User: How can a small protein grip a site that combines a strand's polar backbone with exposed aromatic and charged side chains? The target is a PKD domain-containing protein from Micrococcaceae, possibly just one domain of it.

Target sequence: MQRQFESLPVNAGSVVAQPSPHTLRGAETNFYADAAEQQFDVTMFGQKVHVVATPAQYTWTYGDGTVLGPQPSMGGPLPQERWGEKTRTSHAYATTGDFQIVLTTSFQGTYSVNSGPPLPIPGQGQFSAPPQTISVWRSITRNYADDCNQNPQGQGCPGVPSVP

Starting minibinder: MKKYRIYIQAKGDYTLEEVMVGSISEAARKGLVPVKIYDENGNLLNLSEKEKKELLDVASIAAKEELKEDPDAKPQEIEFEVD

Modelled complex:
């Protein structure tokens, strides 16, 4: 059963980032997944086998050398006013650039033969989601003394070049 | 170096916190905050609504970080850069 379980087309879940596809260096980006229980029907040696795959553990590879897991949390969404807050599965990138996030979801399995009672499949099946890219930027906040409505040529107003 | 300039110009004497009810992208969609986005050469960009939201969501996080440093911050220019 374990070899058959590992060959099933199990969906690891989809990765969601908040914000996406851009984030800030040093800010917590909230990553979460939507992994779910899945069921499969296969025929083996003339018998019907029903397989139930249940997500159990998650491993997050953030693309900058940081790995979280295996651990039991797939995370969850934040309301937008809370974006930037640390969560169990959030990550803060230390450098700018493009990084690939990979989720690997470990599933626990059971099987039933010809509508018989469910039996555990020994071990876990690991399945990876497609890599997703996040672009990490830095921000520069500039404070200007002038009101752009009163002085549209002031430093920091639209269409006026920034001073280095 | 690639960057965007995002100008946040609130009407009247609103503080940055007052215009950030929820997020900058939500405030701009509701017409509460005029937002202009420029490229690195100073050209005004005509971005899709999706592209604007993606950049404004990052700008909202940058604004929250500014408010931690200065709770009385006023709406200002926010530049995003890639090294």
């Amino acid at each position: 059963m374990q070899r058959q379980f590992e060959s099933l087309p199990v969906n690891a879940g989809s990765v969601v980032a908040q914000p996406s596809p851009h984030t800030l260096r040093g800010a917590e980006t909230n990553f979460y997944a939507d992994a779910a229980e899945q069921q499969f029907d296969v025929t083996m040696f003339g018998q019907k086998v029903h397989v139930v795959a249940t997500p159990a553990q998650y491993t997050w590879t953030y693309g900058d050398g940081t790995v979280l897991g295996p651990q039991p949390s797939m995370g969850g969404p934040l309301p937008q006013e809370r974006w930037g807050e640390k969560t169990r599965t959030s990550h803060a990138y230390a450098t700018t650039g493009d990084f690939q996030i990979v989720l690997t979801t470990s599933f626990q399995g059971t099987y039933s033969v010809n509508s018989g009672p469910p039996l555990p499949i020994p071990g876990q099946g690991q399945f990876s989601a497609p890599p997703q890219t996040i672009s990490v930027w830095r921000s520069i906040t500039r404070n200007y003394a002038d009101d752009c409505n009163q002085n549209p040529q002031g430093q920091g107003c639209p269409g006026v070049p920034s001073v280095p | 170096m690639k960057k965007y300039r995002i100008y946040i110009q609130a009407k009247g004497d609103y503080t940055l916190e007052e215009v950030m009810v929820g997020s900058i992208s939500e405030a701009a969609r509701k017409g509460l905050v005029p937002v202009k986005i420029y490229d690195e050469n100073g050209n005004l960009l005509n971005l899709s609504e999706k592209e604007k939201k993606e950049l404004l969501d990052v700008a909202s996080i940058a604004a929250k970080e500014e408010l931690k440093e200065d709770p009385d911050a006023k709406p200002q220019e926010i530049e995003f850069e890639v090294d």

Expert: This 83-residue binder pairs its third strand with the target strand around R138 and I140, while its second helix rests against target P21 to L24 and W83. All structures and binding effects here are computed and would need testing by experiment.

User: What does K to M at position 64 of the binder do?

Expert: It is predicted to be neutral, so the start remains the working design. The lysine, on the second helix, hydrogen-bonds to the backbone of target Q80, E81 and W83, whereas methionine only grazes them. Those bonds seem dispensable here.

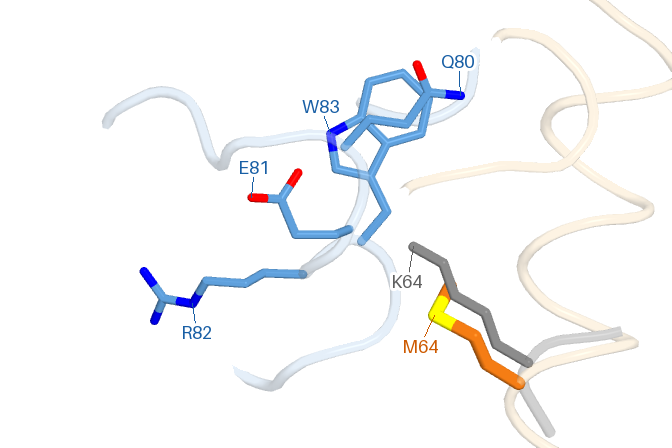
K to M at position 64 near target Q80, E81 and W83, with the old side chain gray, the new orange and the target blue. Only one of the repeated predictions is pictured each time, with dashes for its possible hydrogen bonds; a bond that most other predictions lack is treated as absent in the text.

User: And S to L at position 23, with Q to T at position 76?

Expert: The pair scores far below the working design. Binder S23, in a loop, normally touches target Q80, and binder Q76, on the third strand, hydrogen-bonds to target N143. The variant cannot be placed reliably, and either change could be responsible.

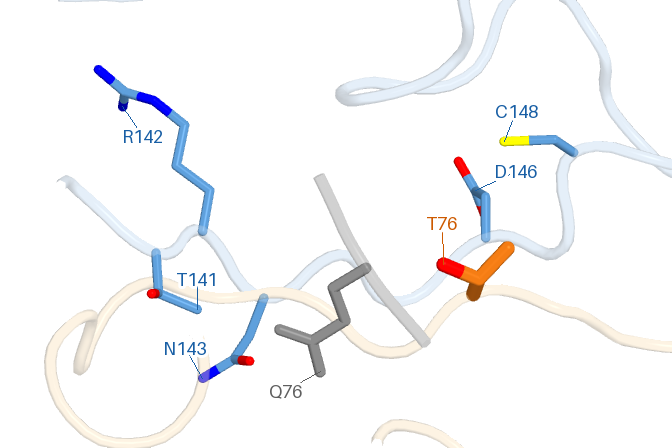
Q to T at position 76, overlaid on the earlier pose near target T141 and N143.

User: What about E to L at position 54?

Expert: Predicted binding is greatly reduced, with no dependable binding arrangement. This helix glutamate lies against target P21, a contact that does not explain why leucine fares so poorly.

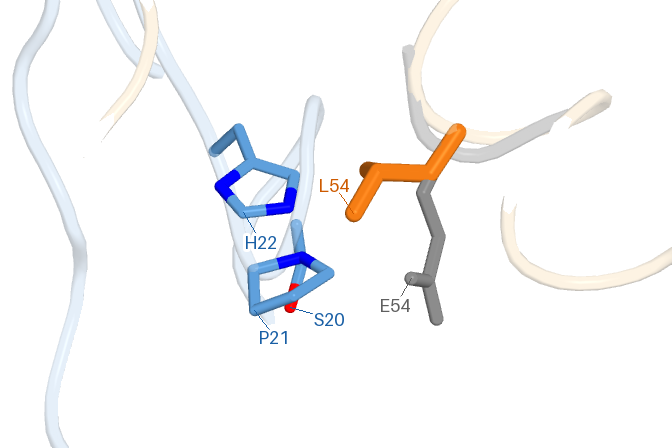
E to L at position 54, overlaid on the earlier pose near target P21 and H22.

User: How does S to M at position 23 fare alone?

Expert: It comes out far behind in the prediction, and its placement is uncertain. Both variants with a bulky hydrophobic residue here fare badly, suggesting that the loop beside target Q80 needs something small or polar.

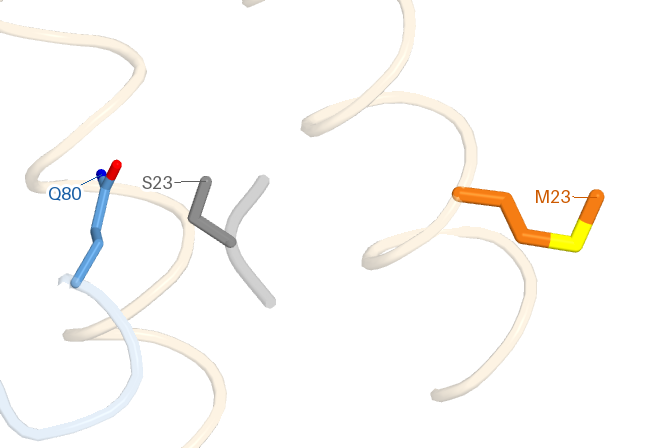
S to M at position 23, overlaid on the earlier pose beside target Q80.

User: And E to G at position 81?

Expert: This is predicted to be strongly deleterious. Binder E81 holds target R138 through backbone pairing, packing and a salt bridge. Glycine removes the charge and may loosen the strand, which could explain why no convincing complex emerges.

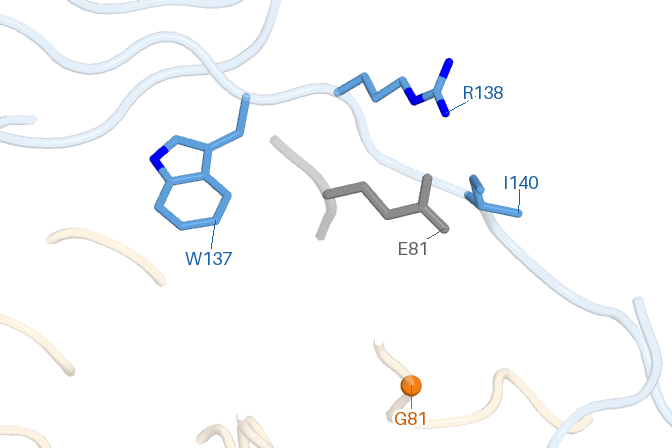
E to G at position 81, overlaid on the earlier pose near target W137 and R138.

User: What of I to P at position 78, with D to N at position 83?

Expert: Together they score far below the working design, with no reliable pose. Binder I78 only brushes target I140, but proline could distort the pairing strand. Asparagine cannot keep binder D83's salt bridge to target R138. This round does not separate the two effects.

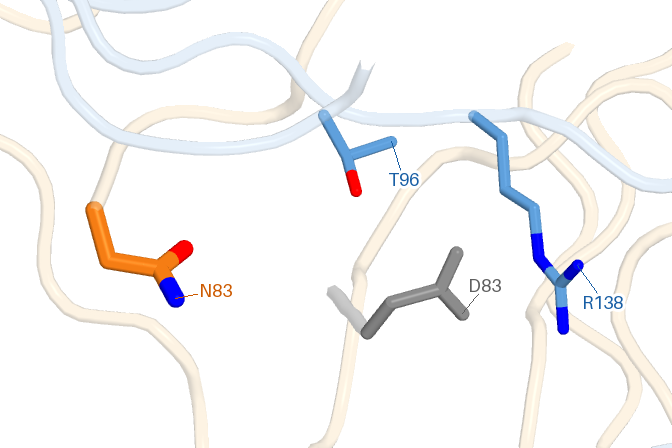
D to N at position 83, overlaid on the earlier pose near target T96 and R138.

User: How about L to Q at position 55?

Expert: Predicted binding is sharply reduced, and the binder's position becomes uncertain. The leucine hardly reaches target H22, so contacts explain little. It may instead help seat the helix within the binder.

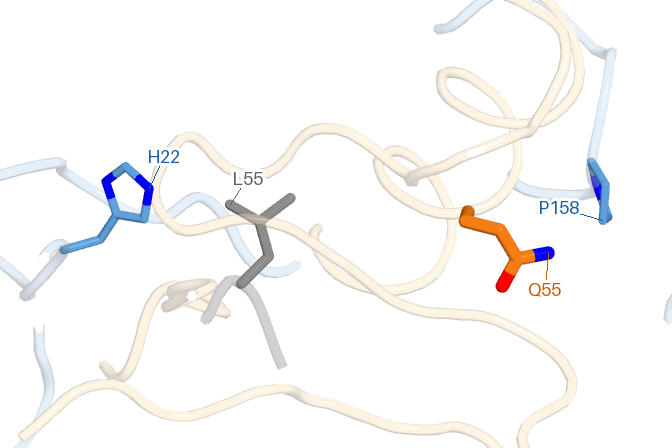
L to Q at position 55, overlaid on the earlier pose with target H22 and P158.

User: And E to V at position 77?

Expert: It comes out ahead in the prediction and joins the working design. Both residues lie against target Y144, but valine favors strands and probably offers the ring a better nonpolar surface.

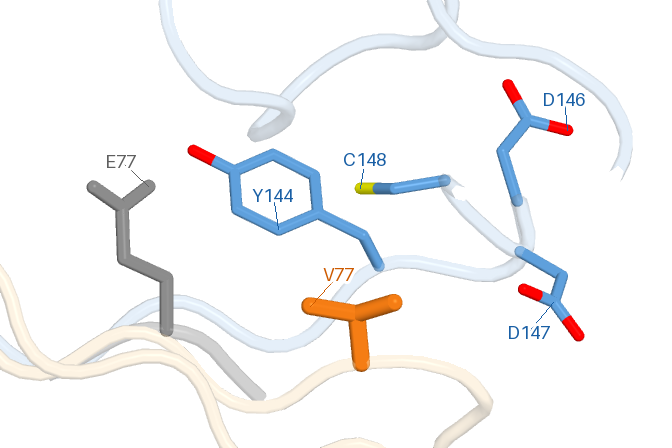
E to V at position 77 near target Y144 and D147, with the old binder overlaid on the new pose.

User: What does D to W at position 57 do?

Expert: It scores below the working design. On the helix, tryptophan touches target Q80 and W83 but gives up aspartate's hydrogen bond to Q80. Binder S23 and K64 also lose packing, so the ring may crowd this patch.

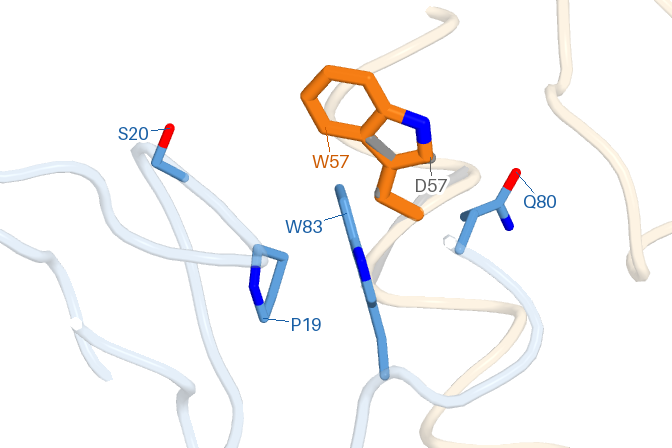
D to W at position 57 near target Q80 and W83.

User: And F to Y at position 80?

Expert: Predicted binding is reduced. Tyrosine presses against target L24, W137 and S139, where phenylalanine in this model only skims S139. Burying the added hydroxyl may cost more than the extra contact returns.

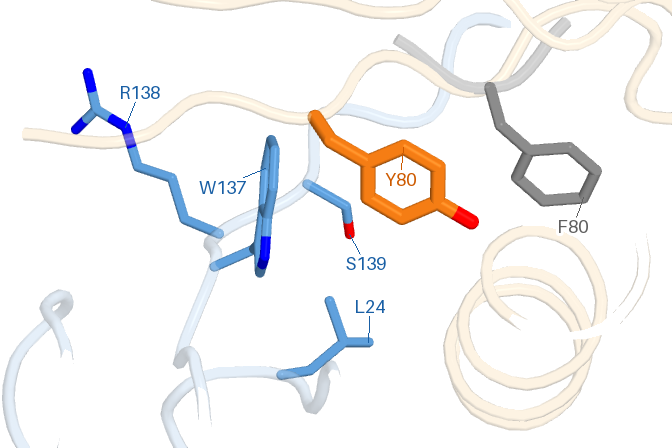
F to Y at position 80 near target L24, W137 and S139, with the old binder overlaid on the new pose.

User: What about K to R at position 64, with P to S at position 75?

Expert: The pair is predicted to be beneficial, and both changes are kept. Arginine retains lysine's bonds to the backbone of target Q80 and E81 and also reaches W83. Binder P75 scarcely meets target N143, while serine, which has the backbone NH that proline lacks, pairs with target Y144. Longer strand pairing is a plausible reason, but neither change is isolated.

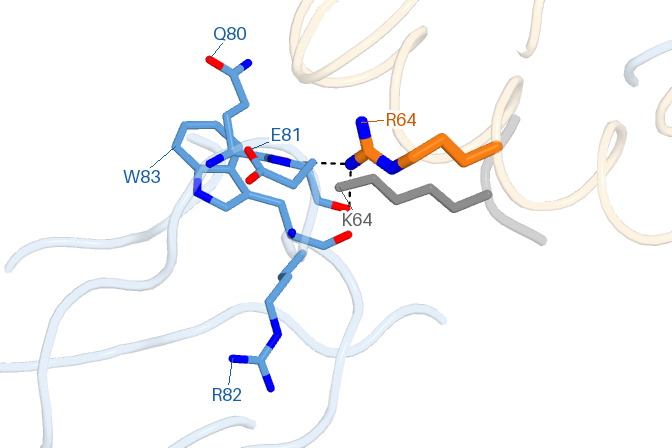
K to R at position 64 near target Q80, E81 and W83.

User: How does F to L at position 80 fare?

Expert: Predicted binding is improved, so leucine enters the working design. Phenylalanine by now contacts target L24, W137 and S139, and leucine keeps the latter two. Binder K74 gains backbone pairing with target Y144, suggesting that the smaller side chain lets the strand settle.

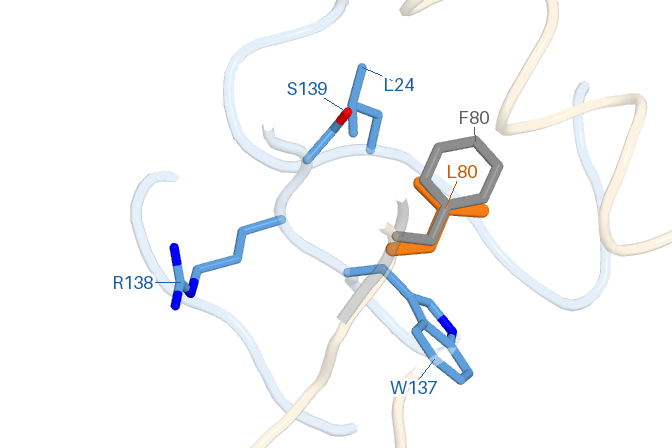
F to L at position 80 near target L24, W137 and S139.

User: And E to P at position 81, with V to A at position 82?

Expert: They come out far behind in the prediction, without a trustworthy pose. Proline lacks the charge and backbone NH that suit target R138, and alanine offers less than valine to target W137. Either loss could matter.

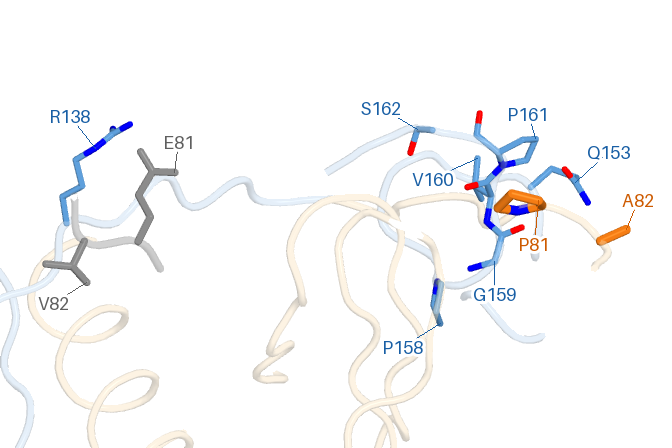
E to P at position 81 and V to A at position 82, overlaid on the earlier pose with target R138 and P158 to S162.

User: What does E to F at position 79 do?

Expert: Predicted binding is essentially unchanged, and glutamate stays. Backbone pairing with target I140 survives, and the ring adds packing there and on target S162 to P164. Binder Y7 and Q9 lose some contacts, perhaps offsetting the gain.

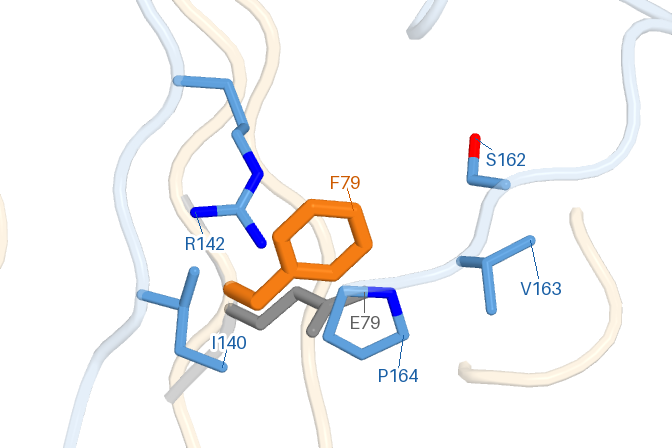
F replacing E at position 79 near target I140 and S162 to P164.

User: How about Q to Y at position 9, with A to W at position 62?

Expert: This scores below the working design. On the first strand, tyrosine gives up hydrogen bonds to target D147 and C148 and lies against C148 and P158. On the helix, where alanine makes little contact, tryptophan meets target L24, G26 and A27. Binder I61 and R64 lose contacts, so its bulk may shift the helix.

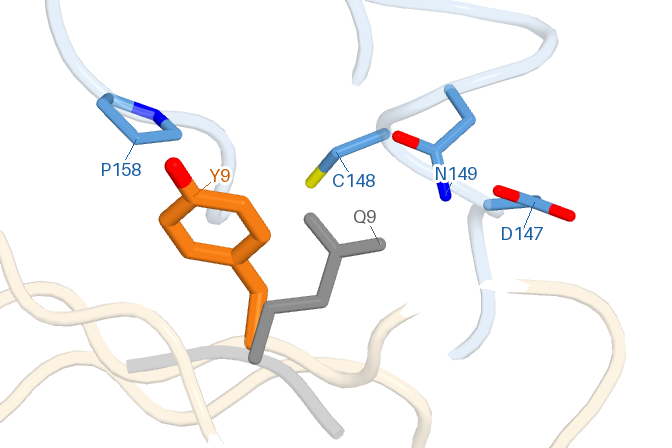
Q to Y at position 9 near target D147, C148 and P158.

User: And Q to Y at position 9, with V to A at position 58?

Expert: That pair is predicted to be neutral and is not kept. Tyrosine makes the same trade, while alanine retains target H22 but loses T23 and L24. This points toward tryptophan as the previous round's problem, although the present changes could be cancelling out.

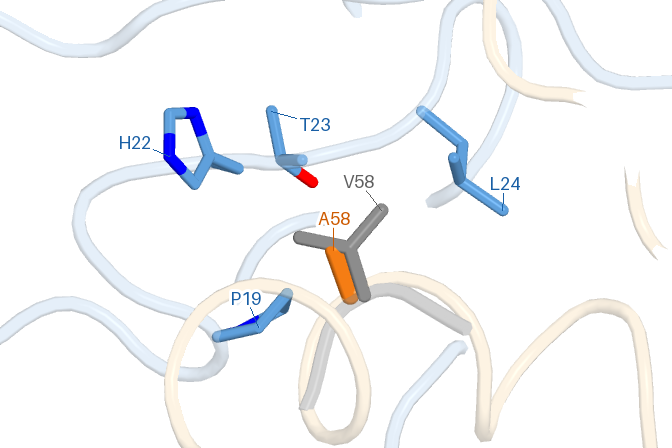
V to A at position 58 near target H22, T23 and L24.

User: What of R to M at position 64, with S to V at position 75?

Expert: The combination is predicted to be deleterious. Methionine loses arginine's hold on target E81, while valine keeps the pairing with target Y144 and adds packing. Since methionine is neutral in the earlier setting, the blame cannot simply go to position 64.

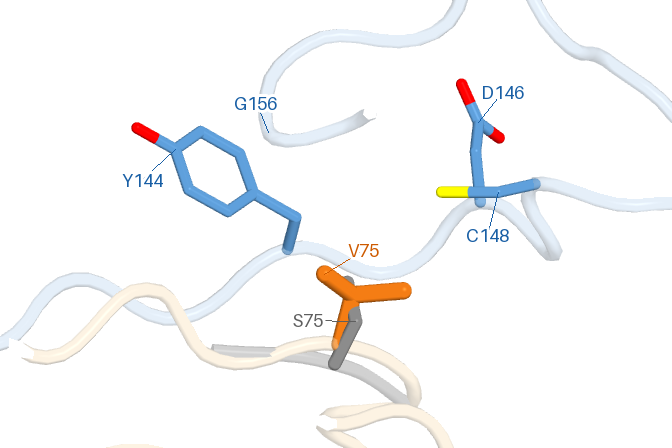
S to V at position 75 near target Y144 and C148.

User: And K to T at position 36, with L to Y at position 80?

Expert: Predicted binding is greatly reduced. On the second strand, threonine loses only a faint contact with target P158. Tyrosine adds target L24 to leucine's contacts, while binder K2 and Y7 lose packing. This fits tyrosine's earlier showing at position 80, though threonine may contribute.

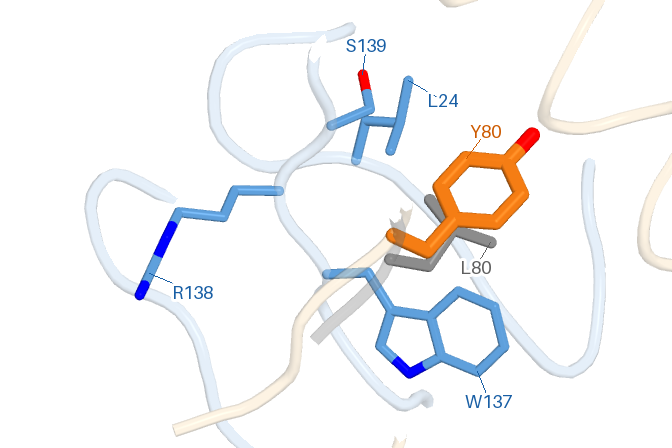
L to Y at position 80 near target L24, W137 and S139.

User: Which design is best overall?

Expert: It combines K to R at position 64, P to S at position 75, E to V at position 77 and F to L at position 80. It scores far above the start, with a confidently predicted interface.

Final sequence: MKKYRIYIQAKGDYTLEEVMVGSISEAARKGLVPVKIYDENGNLLNLSEKEKKELLDVASIAAREELKEDPDAKSQVIELEVD

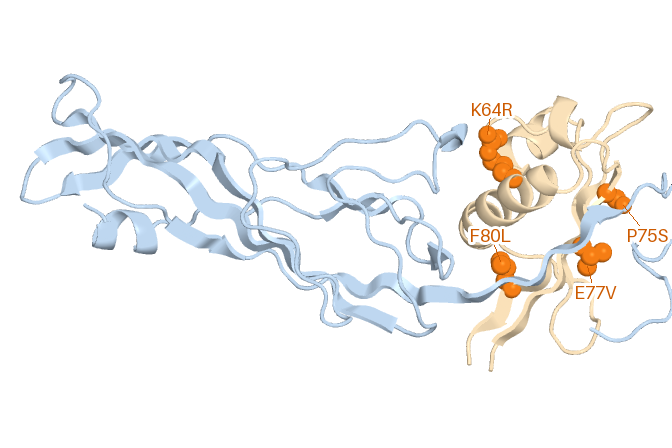
The final complex, with the target pale blue, the binder pale orange and the changed side chains as orange spheres.

User: What does this target want from a binder?

Expert: The predictions favor a binder strand paired along target R138 to Y144. Its preferred side chains are valine at 77 against target Y144, leucine at 80 against target W137 and S139, and glutamate at 81 facing target R138. Serine at 75 and arginine at 64 are supported only as a pair, while position 79 tolerates an aromatic ring.

On the binder's helix, they favor keeping E54 and L55, with D57 bonding to target Q80 and nonpolar residues at 58 and 61 covering the patch around target H22 and L24. They argue against bulky hydrophobic residues at 23, tryptophan at 57 and probably 62, tyrosine at 80, glycine at 81, and probably proline within the pairing strand.